Student: The target is an acyltransferase: MKVHGPTELSASTHLGRNVNFNGLRVNGTGTLRIGDNFHSGEDCLIVTQNHRYHGEALPYDANYDLLPVTVGDNVWFGSRVTVLGGVTIGEGAIVQAASCVVKDVPAGAIVGGHPASQFSERDMAHYERLKSEDRFH

The starting antibody Fv, numbered sequentially along each chain, is: VH: QVQLVQSGAEVKKPGASVKVSCKAFGYTFTSYFLHWVRQAPGQGLEWVGWINPKNGNTNYAQKFQGRVTMTRDTSISTAYMELSRLRSDDTAVYYCARGFGESGALAIWGQGTMVTVSS VL: DIQMTQSPSSVSASVGDRVTIACRASESTEILVNWYQQRPGKAPQLLIYANSNLESGVPSRFSGSGSGTDFTLTINSLQPEDFATYYCQQNFGGIFTFGGGTKLEIK

Co-folded model of the target and the binder:
Amino acid sequence: MKVHGPTELSASTHLGRNVNFNGLRVNGTGTLRIGDNFHSGEDCLIVTQNHRYHGEALPYDANYDLLPVTVGDNVWFGSRVTVLGGVTIGEGAIVQAASCVVKDVPAGAIVGGHPASQFSERDMAHYERLKSEDRFH
Amino acid sequence: QVQLVQSGAEVKKPGASVKVSCKAFGYTFTSYFLHWVRQAPGQGLEWVGWINPKNGNTNYAQKFQGRVTMTRDTSISTAYMELSRLRSDDTAVYYCARGFGESGALAIWGQGTMVTVSS
Amino acid sequence: DIQMTQSPSSVSASVGDRVTIACRASESTEILVNWYQQRPGKAPQLLIYANSNLESGVPSRFSGSGSGTDFTLTINSLQPEDFATYYCQQNFGGIFTFGGGTKLEIK
């Protein structure tokens, strides 16, 4: 693991190999899984829980809904990416800087915006070739 | 050879609609987003929108929302742009272009289709 | 939507000159900017993608740089074929916005 900026991981965070953080904070105790060769830009946030707003108090009660997040292998986050709880980000996805991920991201998709949506994708033949040759940064 | 080939020039009256086609050659049509960009005479480039040929999802510039419809037919590797309720300021060359990579860069362009709207 | 302000709107230069064209984004993000050349009567052609990457077949006298809100295209040692109009373009959130263009004219 390489860390080049402020990073705060939870006890429920599970990392693959060769992960790189230029700054990422996890908010919540829900499970976060990050695959191999992940890279983050600066000031990223992953949320893995919400206060329970549909319970017995306003604006929420003392309970939390745990909302696990899964990030596949070879994923790249630009700086200031936010990920909301309960999403799966497929392998090889790229998340444009300053984006807010609110739903699942398909493998190899390039997504951006607030809320993030797909606007491009990897050349999957090229991606699979590099992966098969172990060409990781 | 990778190329995009567009339909021929169109002359329309105000209030009509126009449908321009863009046929893809030499690559897997469904693997790249396809954009439409227009250029009025003597003016700059203006993005109209894109379509993902894989699933038909679109995104339009706000200026064109409600007047533009982008479709595709994957069986013939062809995308379409239809612009309705035409006005004289819709007179422009309309290009299709293929996007790629993390920047969505437009590396492959069609030859352009002149659409003239005159009363 | 992020607006791209391109300057200058036109520039006169001689063969062999160095020219710099600027684009400024309306918001400070880590956006990626693409640059295009358009010769009269022709479709645009990609020159630079993702700020600084040279498209295949583009001469090395072209270069791009920038970050934050400020991006530049530089042409070293102008050639006769470089007299054209140049556009920057960004795509934050899948919304594509072009700069107003810079016409490069022979002096």

Tutor: All structures and outcomes here are computed predictions, untested by experiment.

Student: With heavy-chain Gly101→Tyr and light-chain Gly94→Trp, how does binding compare with the starting design?

Tutor: It is predicted to be far worse, so the starting Fv remains the working design. Originally, the Gly101 backbone hydrogen-bonds to target Ser120, and Gly94 grazes target Phe119. The variant has no reliable bound position. Large rings may not fit where the glycines sit, though either substitution could be responsible.

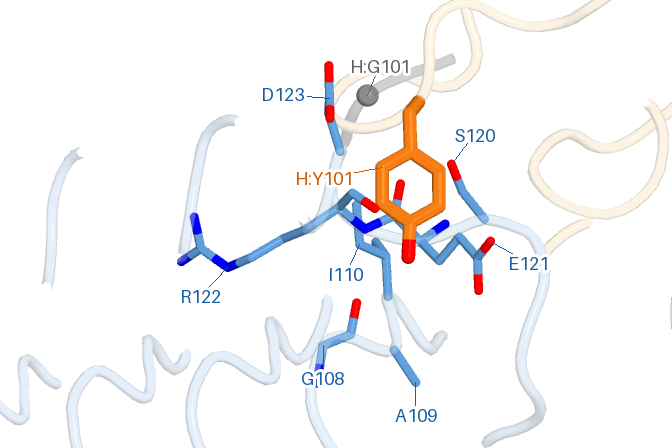
Heavy-chain Gly101→Tyr is laid onto the earlier pose near target Ser120 and Glu121, with the old side chain gray, the new one orange and target residues blue. Only one of the repeated predictions is pictured each time, with dashes for its possible hydrogen bonds; some don't hold up in repeat predictions, and the text doesn't count them.

Student: Does heavy-chain Phe33→Gly with heavy-chain Gly101→Glu hurt or help?

Tutor: It hurts predicted binding badly. Phe33, in CDR-H1, normally rests against target Gln118, Phe119 and Ser120, but this variant cannot be placed with confidence. Losing that ring, adding bulk and charge at 101, or both could explain it.

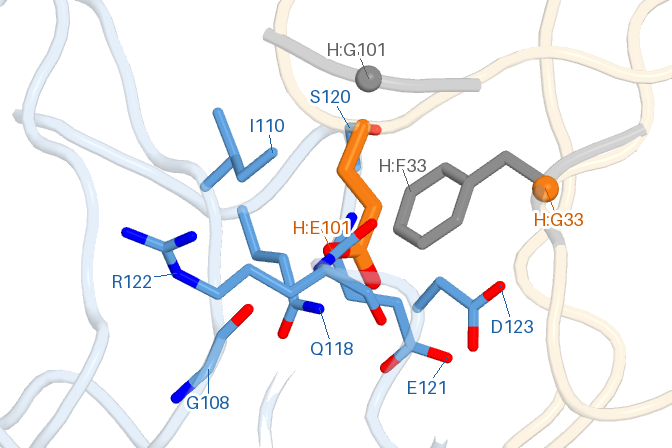
Heavy-chain Phe33→Gly and Gly101→Glu are laid onto the earlier pose near target Gln118, Ser120 and Glu121.

Student: True or false: heavy-chain Glu102→Ile changes binding very little.

Tutor: False; predicted binding improves, and this becomes the working design. Glutamate at this CDR-H3 position lies against target Trp76, whereas isoleucine also reaches target Ile94 and Ile110. That hydrophobic patch probably suits a branched hydrocarbon better than a carboxylate, which is costly to withdraw from water.

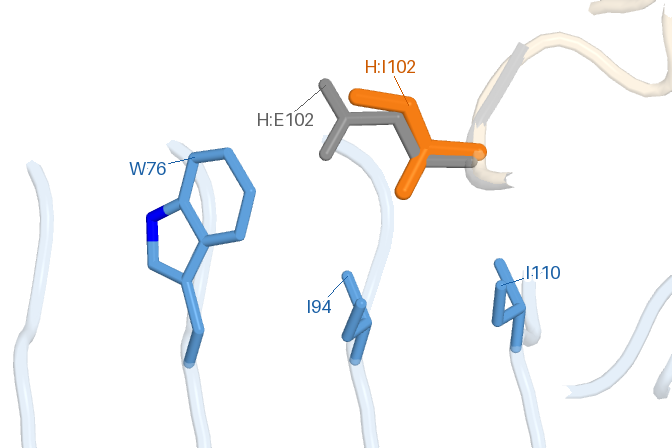
Heavy-chain Glu102→Ile is shown with target Trp76, Ile94 and Ile110.

Student: Is the light-chain Asn91→Val variant a stronger binder than the working design, or a weaker one?

Tutor: A weaker one, as modelled. Asn91, in CDR-L3, only brushes target Gln96 and Phe119. Valine makes a backbone hydrogen bond to the former and, along with light-chain Phe96, packs against the latter. However, light-chain Gly93 loses its bond to target Gln96, and heavy-chain Phe33 loses its packing against target Ser120. Those losses may outweigh the gains.

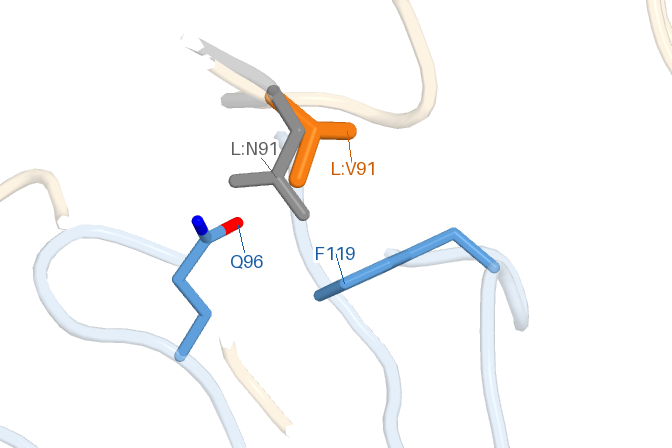
Light-chain Asn91→Val is shown with target Gln96 and Phe119.

Student: Do heavy-chain Ser31→Tyr and light-chain Glu30→Asp strengthen the hold on the target?

Tutor: No, computed binding gets weaker. Heavy-chain position 31 hardly meets target Glu121 with either residue. In CDR-L1, aspartate keeps the salt bridge to target Arg80 but loses glutamate's packing against target Ala97. The shorter reach may matter, although the two substitutions are not separated.

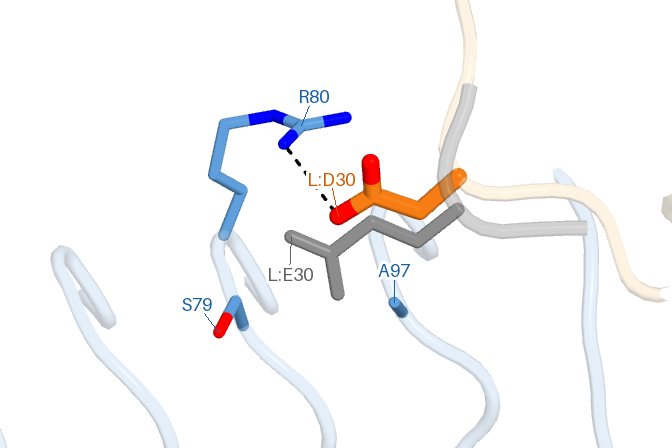
Light-chain Glu30→Asp is shown with target Ser79, Arg80 and Ala97.

Student: Should heavy-chain Phe33→Met with light-chain Thr29→Asp be avoided?

Tutor: Yes, predicted binding drops sharply, and no dependable bound arrangement emerges. Thr29 only skims target Arg80, while Phe33 covers target residues 118 to 120. Flexible methionine may be a poor replacement for a flat ring, but the aspartate could also contribute.

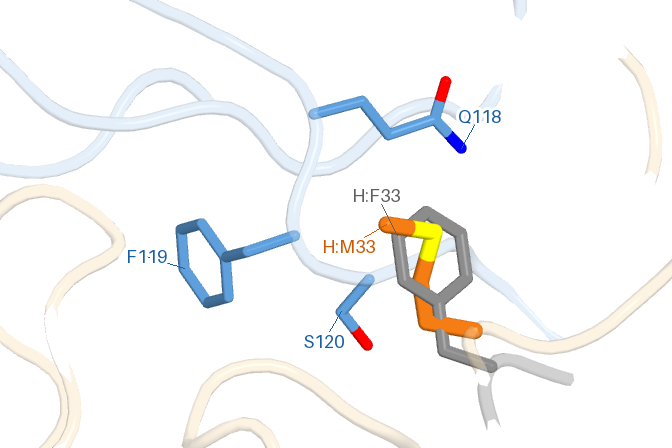
Heavy-chain Phe33→Met is shown with target Gln118, Phe119 and Ser120.

Student: After heavy-chain Gly104→His, how does the binder compare with the working design?

Tutor: It is expected to bind far worse. This CDR-H3 glycine makes only faint contact with target Phe119, yet histidine leaves the binder without a convincing placement. Perhaps there is no room for a side chain, or the loop needs a backbone shape that favors glycine.

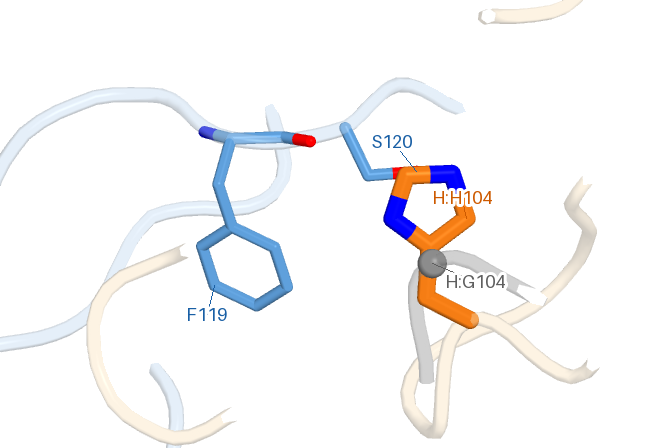
Heavy-chain Gly104→His is shown with target Phe119 and Ser120.

Student: Do heavy-chain Asn52→Ser and light-chain Phe92→Asn help or hurt?

Tutor: They hurt, in the prediction. Phe92 lies against target Gln96, Ala98 and Gly113, while asparagine merely grazes Gln96. Heavy-chain position 52 also loses its slight contact with target Gln118. Light-chain Asn91 gains a backbone hydrogen bond to target Gln96 and packing against target Phe119, apparently too little compensation. The missing ring is a plausible cause, though not an isolated one.

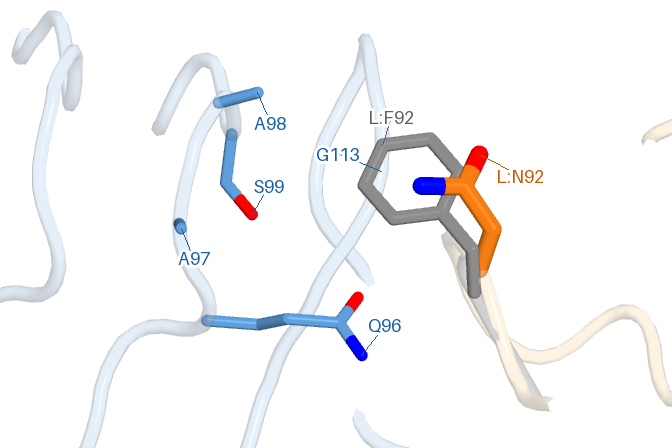
Light-chain Phe92→Asn is shown with target Gln96, Ala98 and Gly113.

Student: True or false: light-chain Phe92→Trp makes little difference.

Tutor: False; modelled binding improves, and Trp92 joins the working design. It keeps the packing against target Gln96, Ala98 and Gly113 and adds a hydrogen bond to the backbone of target Ala97. Tryptophan's ring offers an NH donor that phenylalanine lacks, which likely helps. Heavy-chain Trp50 also gains contact with target Gln118.

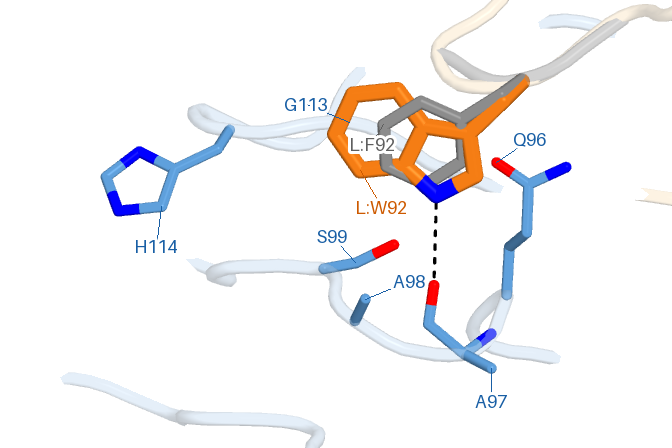
Light-chain Phe92→Trp is shown with target Gln96, Ala97, Ala98 and Gly113.

Student: Does light-chain Thr29→Ile give a stronger binder or a weaker one?

Tutor: Neither; predicted binding is equivalent, so threonine stays. Both residues skim target Arg80, and isoleucine also brushes target Ala98, probably too lightly to matter.

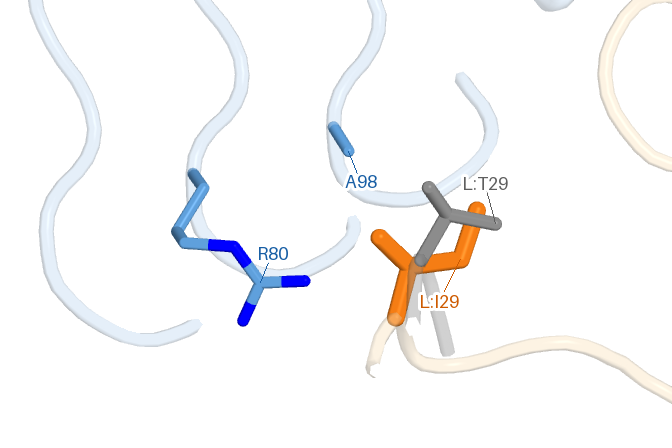
Light-chain Thr29→Ile is shown with target Arg80 and Ala98.

Student: Do light-chain Thr29→Asn and Gly93→Ala tighten the hold?

Tutor: No, computed binding weakens. Asn29 adds faint contacts with target Ala97 and Ala98 to the one with Arg80, and Ala93 retains glycine's backbone hydrogen bond to target Gln96. These contacts do not explain the decline.

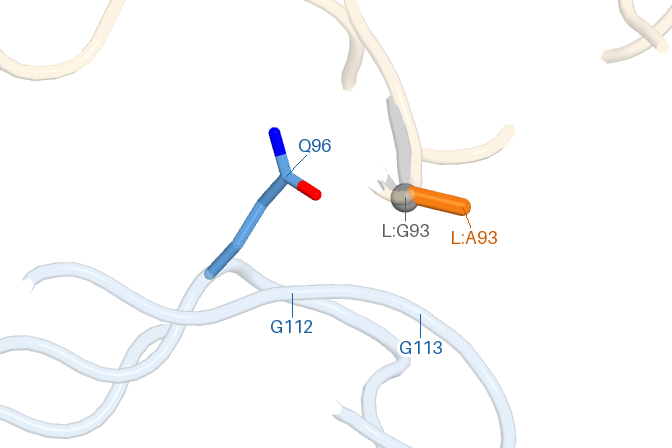
Light-chain Gly93→Ala is shown with target Gln96, Gly112 and Gly113.

Student: Is heavy-chain Phe100→Leu one to avoid?

Tutor: Yes, predicted binding drops. Phenylalanine here in CDR-H3 just reaches target Ser120. Leucine lightly touches target Ser120 through Asp123, and heavy-chain Gly101 gains a backbone-to-backbone hydrogen bond with target Glu121. The added contacts leave the loss unexplained.

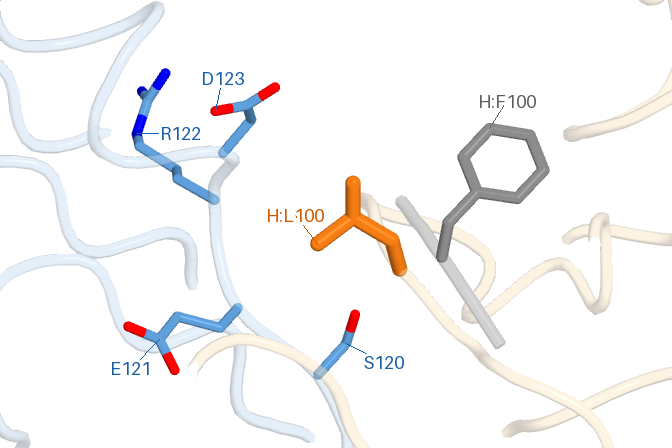
Heavy-chain Phe100→Leu is shown with target Ser120, Glu121, Arg122 and Asp123.

Student: Following heavy-chain Tyr32→Gly and light-chain Asn91→Ala, how does binding compare?

Tutor: It is predicted to be better, and both enter the working design. Tyr32 has no persistent target contact, but the Gly32 backbone hydrogen-bonds to target Glu121. Heavy-chain Phe100 now settles against target Arg122 and Asp123, and heavy-chain Gly101 bonds to the Glu121 backbone. Ala91, like asparagine, only grazes target Gln96 and Phe119. Removing bulk may let the loops sit closer, but neither substitution can take sole credit.

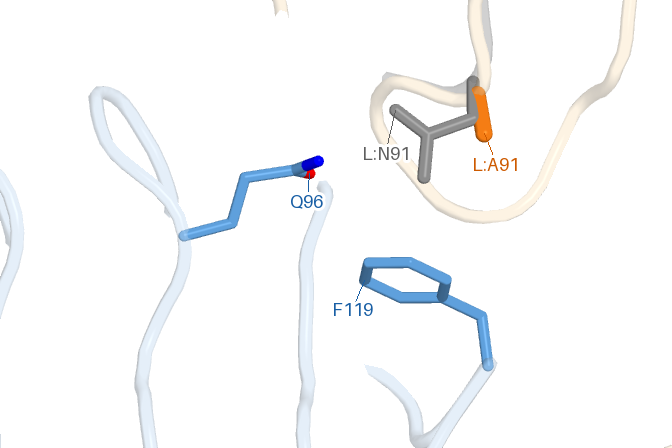
Light-chain Asn91→Ala is shown with target Gln96 and Phe119.

Student: Does heavy-chain Lys54→Arg with light-chain Thr29→Ile hurt or help?

Tutor: Neither, by prediction, so the working design stands. In CDR-H2, arginine preserves lysine's positive charge and its salt bridge to target Glu121. Ile29 still skims target Arg80, adding only glancing contacts with target Ala97 and Ala98.

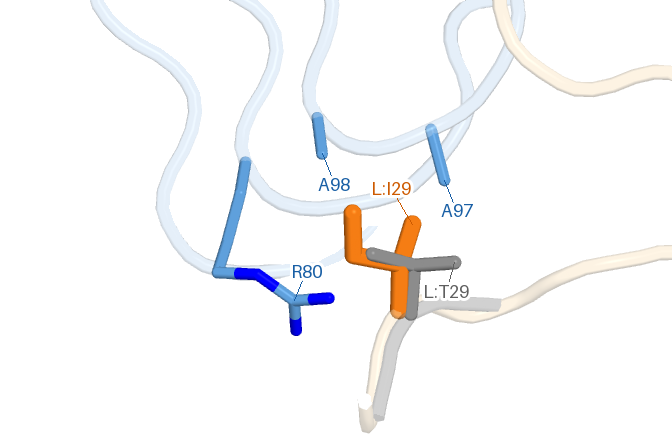
Light-chain Thr29→Ile is shown with target Arg80, Ala97 and Ala98.

Student: True or false: on this working design, light-chain Thr29→Ile alone changes binding very little.

Tutor: True, as modelled, and it is not kept. Isoleucine again brushes target Ala98 as well as Arg80. Light-chain Ala91 gains a backbone hydrogen bond to target Gln96 while light-chain Glu30 loses its packing against target Ala97, changes that may cancel.

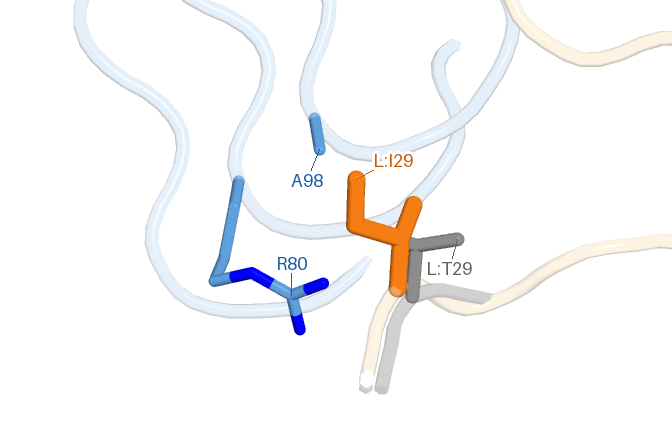
Light-chain Thr29→Ile is shown beside target Arg80 and Ala98.

Student: Is the variant with heavy-chain Phe100→Tyr and light-chain Trp92→Phe stronger or weaker?

Tutor: Weaker, in the prediction. Tyr100 gives up the packing against target Arg122 and Asp123 and barely reaches target Ser120 and Glu121. Phe92 still meets target Gln96 and Ala98 but loses Gly113 and the hydrogen bond to Ala97. That fits tryptophan's earlier advantage, though tyrosine's share is unknown.

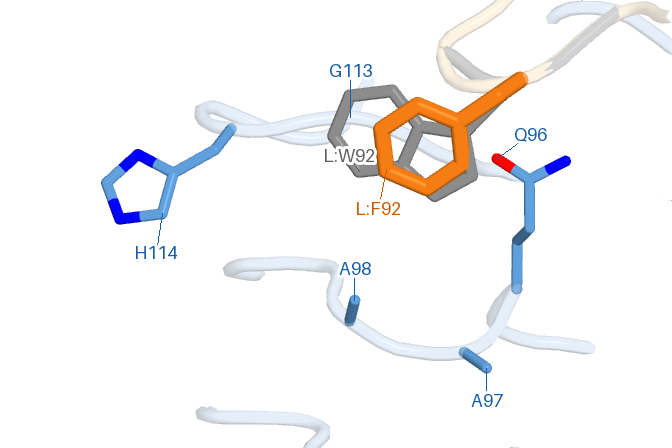
Light-chain Trp92→Phe is shown with target Gln96, Ala97, Ala98 and Gly113.

Student: Which design is best overall?

Tutor: The one carrying heavy-chain Tyr32→Gly and Glu102→Ile with light-chain Asn91→Ala and Phe92→Trp. It is predicted to bind far better than the start, with a confidently modelled interface: VH: QVQLVQSGAEVKKPGASVKVSCKAFGYTFTSGFLHWVRQAPGQGLEWVGWINPKNGNTNYAQKFQGRVTMTRDTSISTAYMELSRLRSDDTAVYYCARGFGISGALAIWGQGTMVTVSS VL: DIQMTQSPSSVSASVGDRVTIACRASESTEILVNWYQQRPGKAPQLLIYANSNLESGVPSRFSGSGSGTDFTLTINSLQPEDFATYYCQQAWGGIFTFGGGTKLEIK

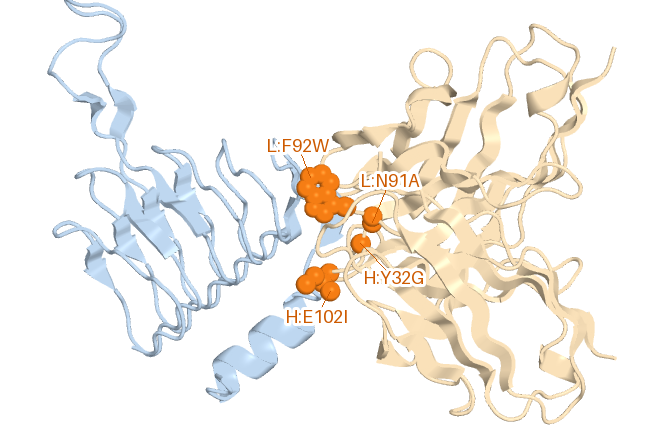
The final complex is shown with the target pale blue, the binder pale orange and side chains that differ from the start as orange spheres.

Student: What does this target want from a binder?

Tutor: The predictions favor a hydrophobic side chain at heavy-chain 102, against target Trp76 and Ile94, and tryptophan at light-chain 92, combining packing with a hydrogen bond to target Ala97. Single substitutions support both.

Less directly, they favor aromatic rings along target residues 118 to 123, supplied by heavy-chain Phe33, Trp50 and Phe100. Backbone hydrogen bonds come from glycines: heavy-chain Gly32 to target Glu121, heavy-chain Gly101 to target Ser120 and Glu121, and light-chain Gly93 to target Gln96. Opposite charges complete the interface, with lysine or arginine at heavy-chain 54 facing target Glu121, and light-chain Glu30 facing target Arg80.

The predictions disfavor histidine at heavy-chain 104, leucine at heavy-chain 100 and valine at light-chain 91. Every variant that replaces an interface glycine or heavy-chain Phe33 also fares worse, though most carry a second substitution. Extra glancing contacts, such as those of light-chain Ile29, bring no predicted gain.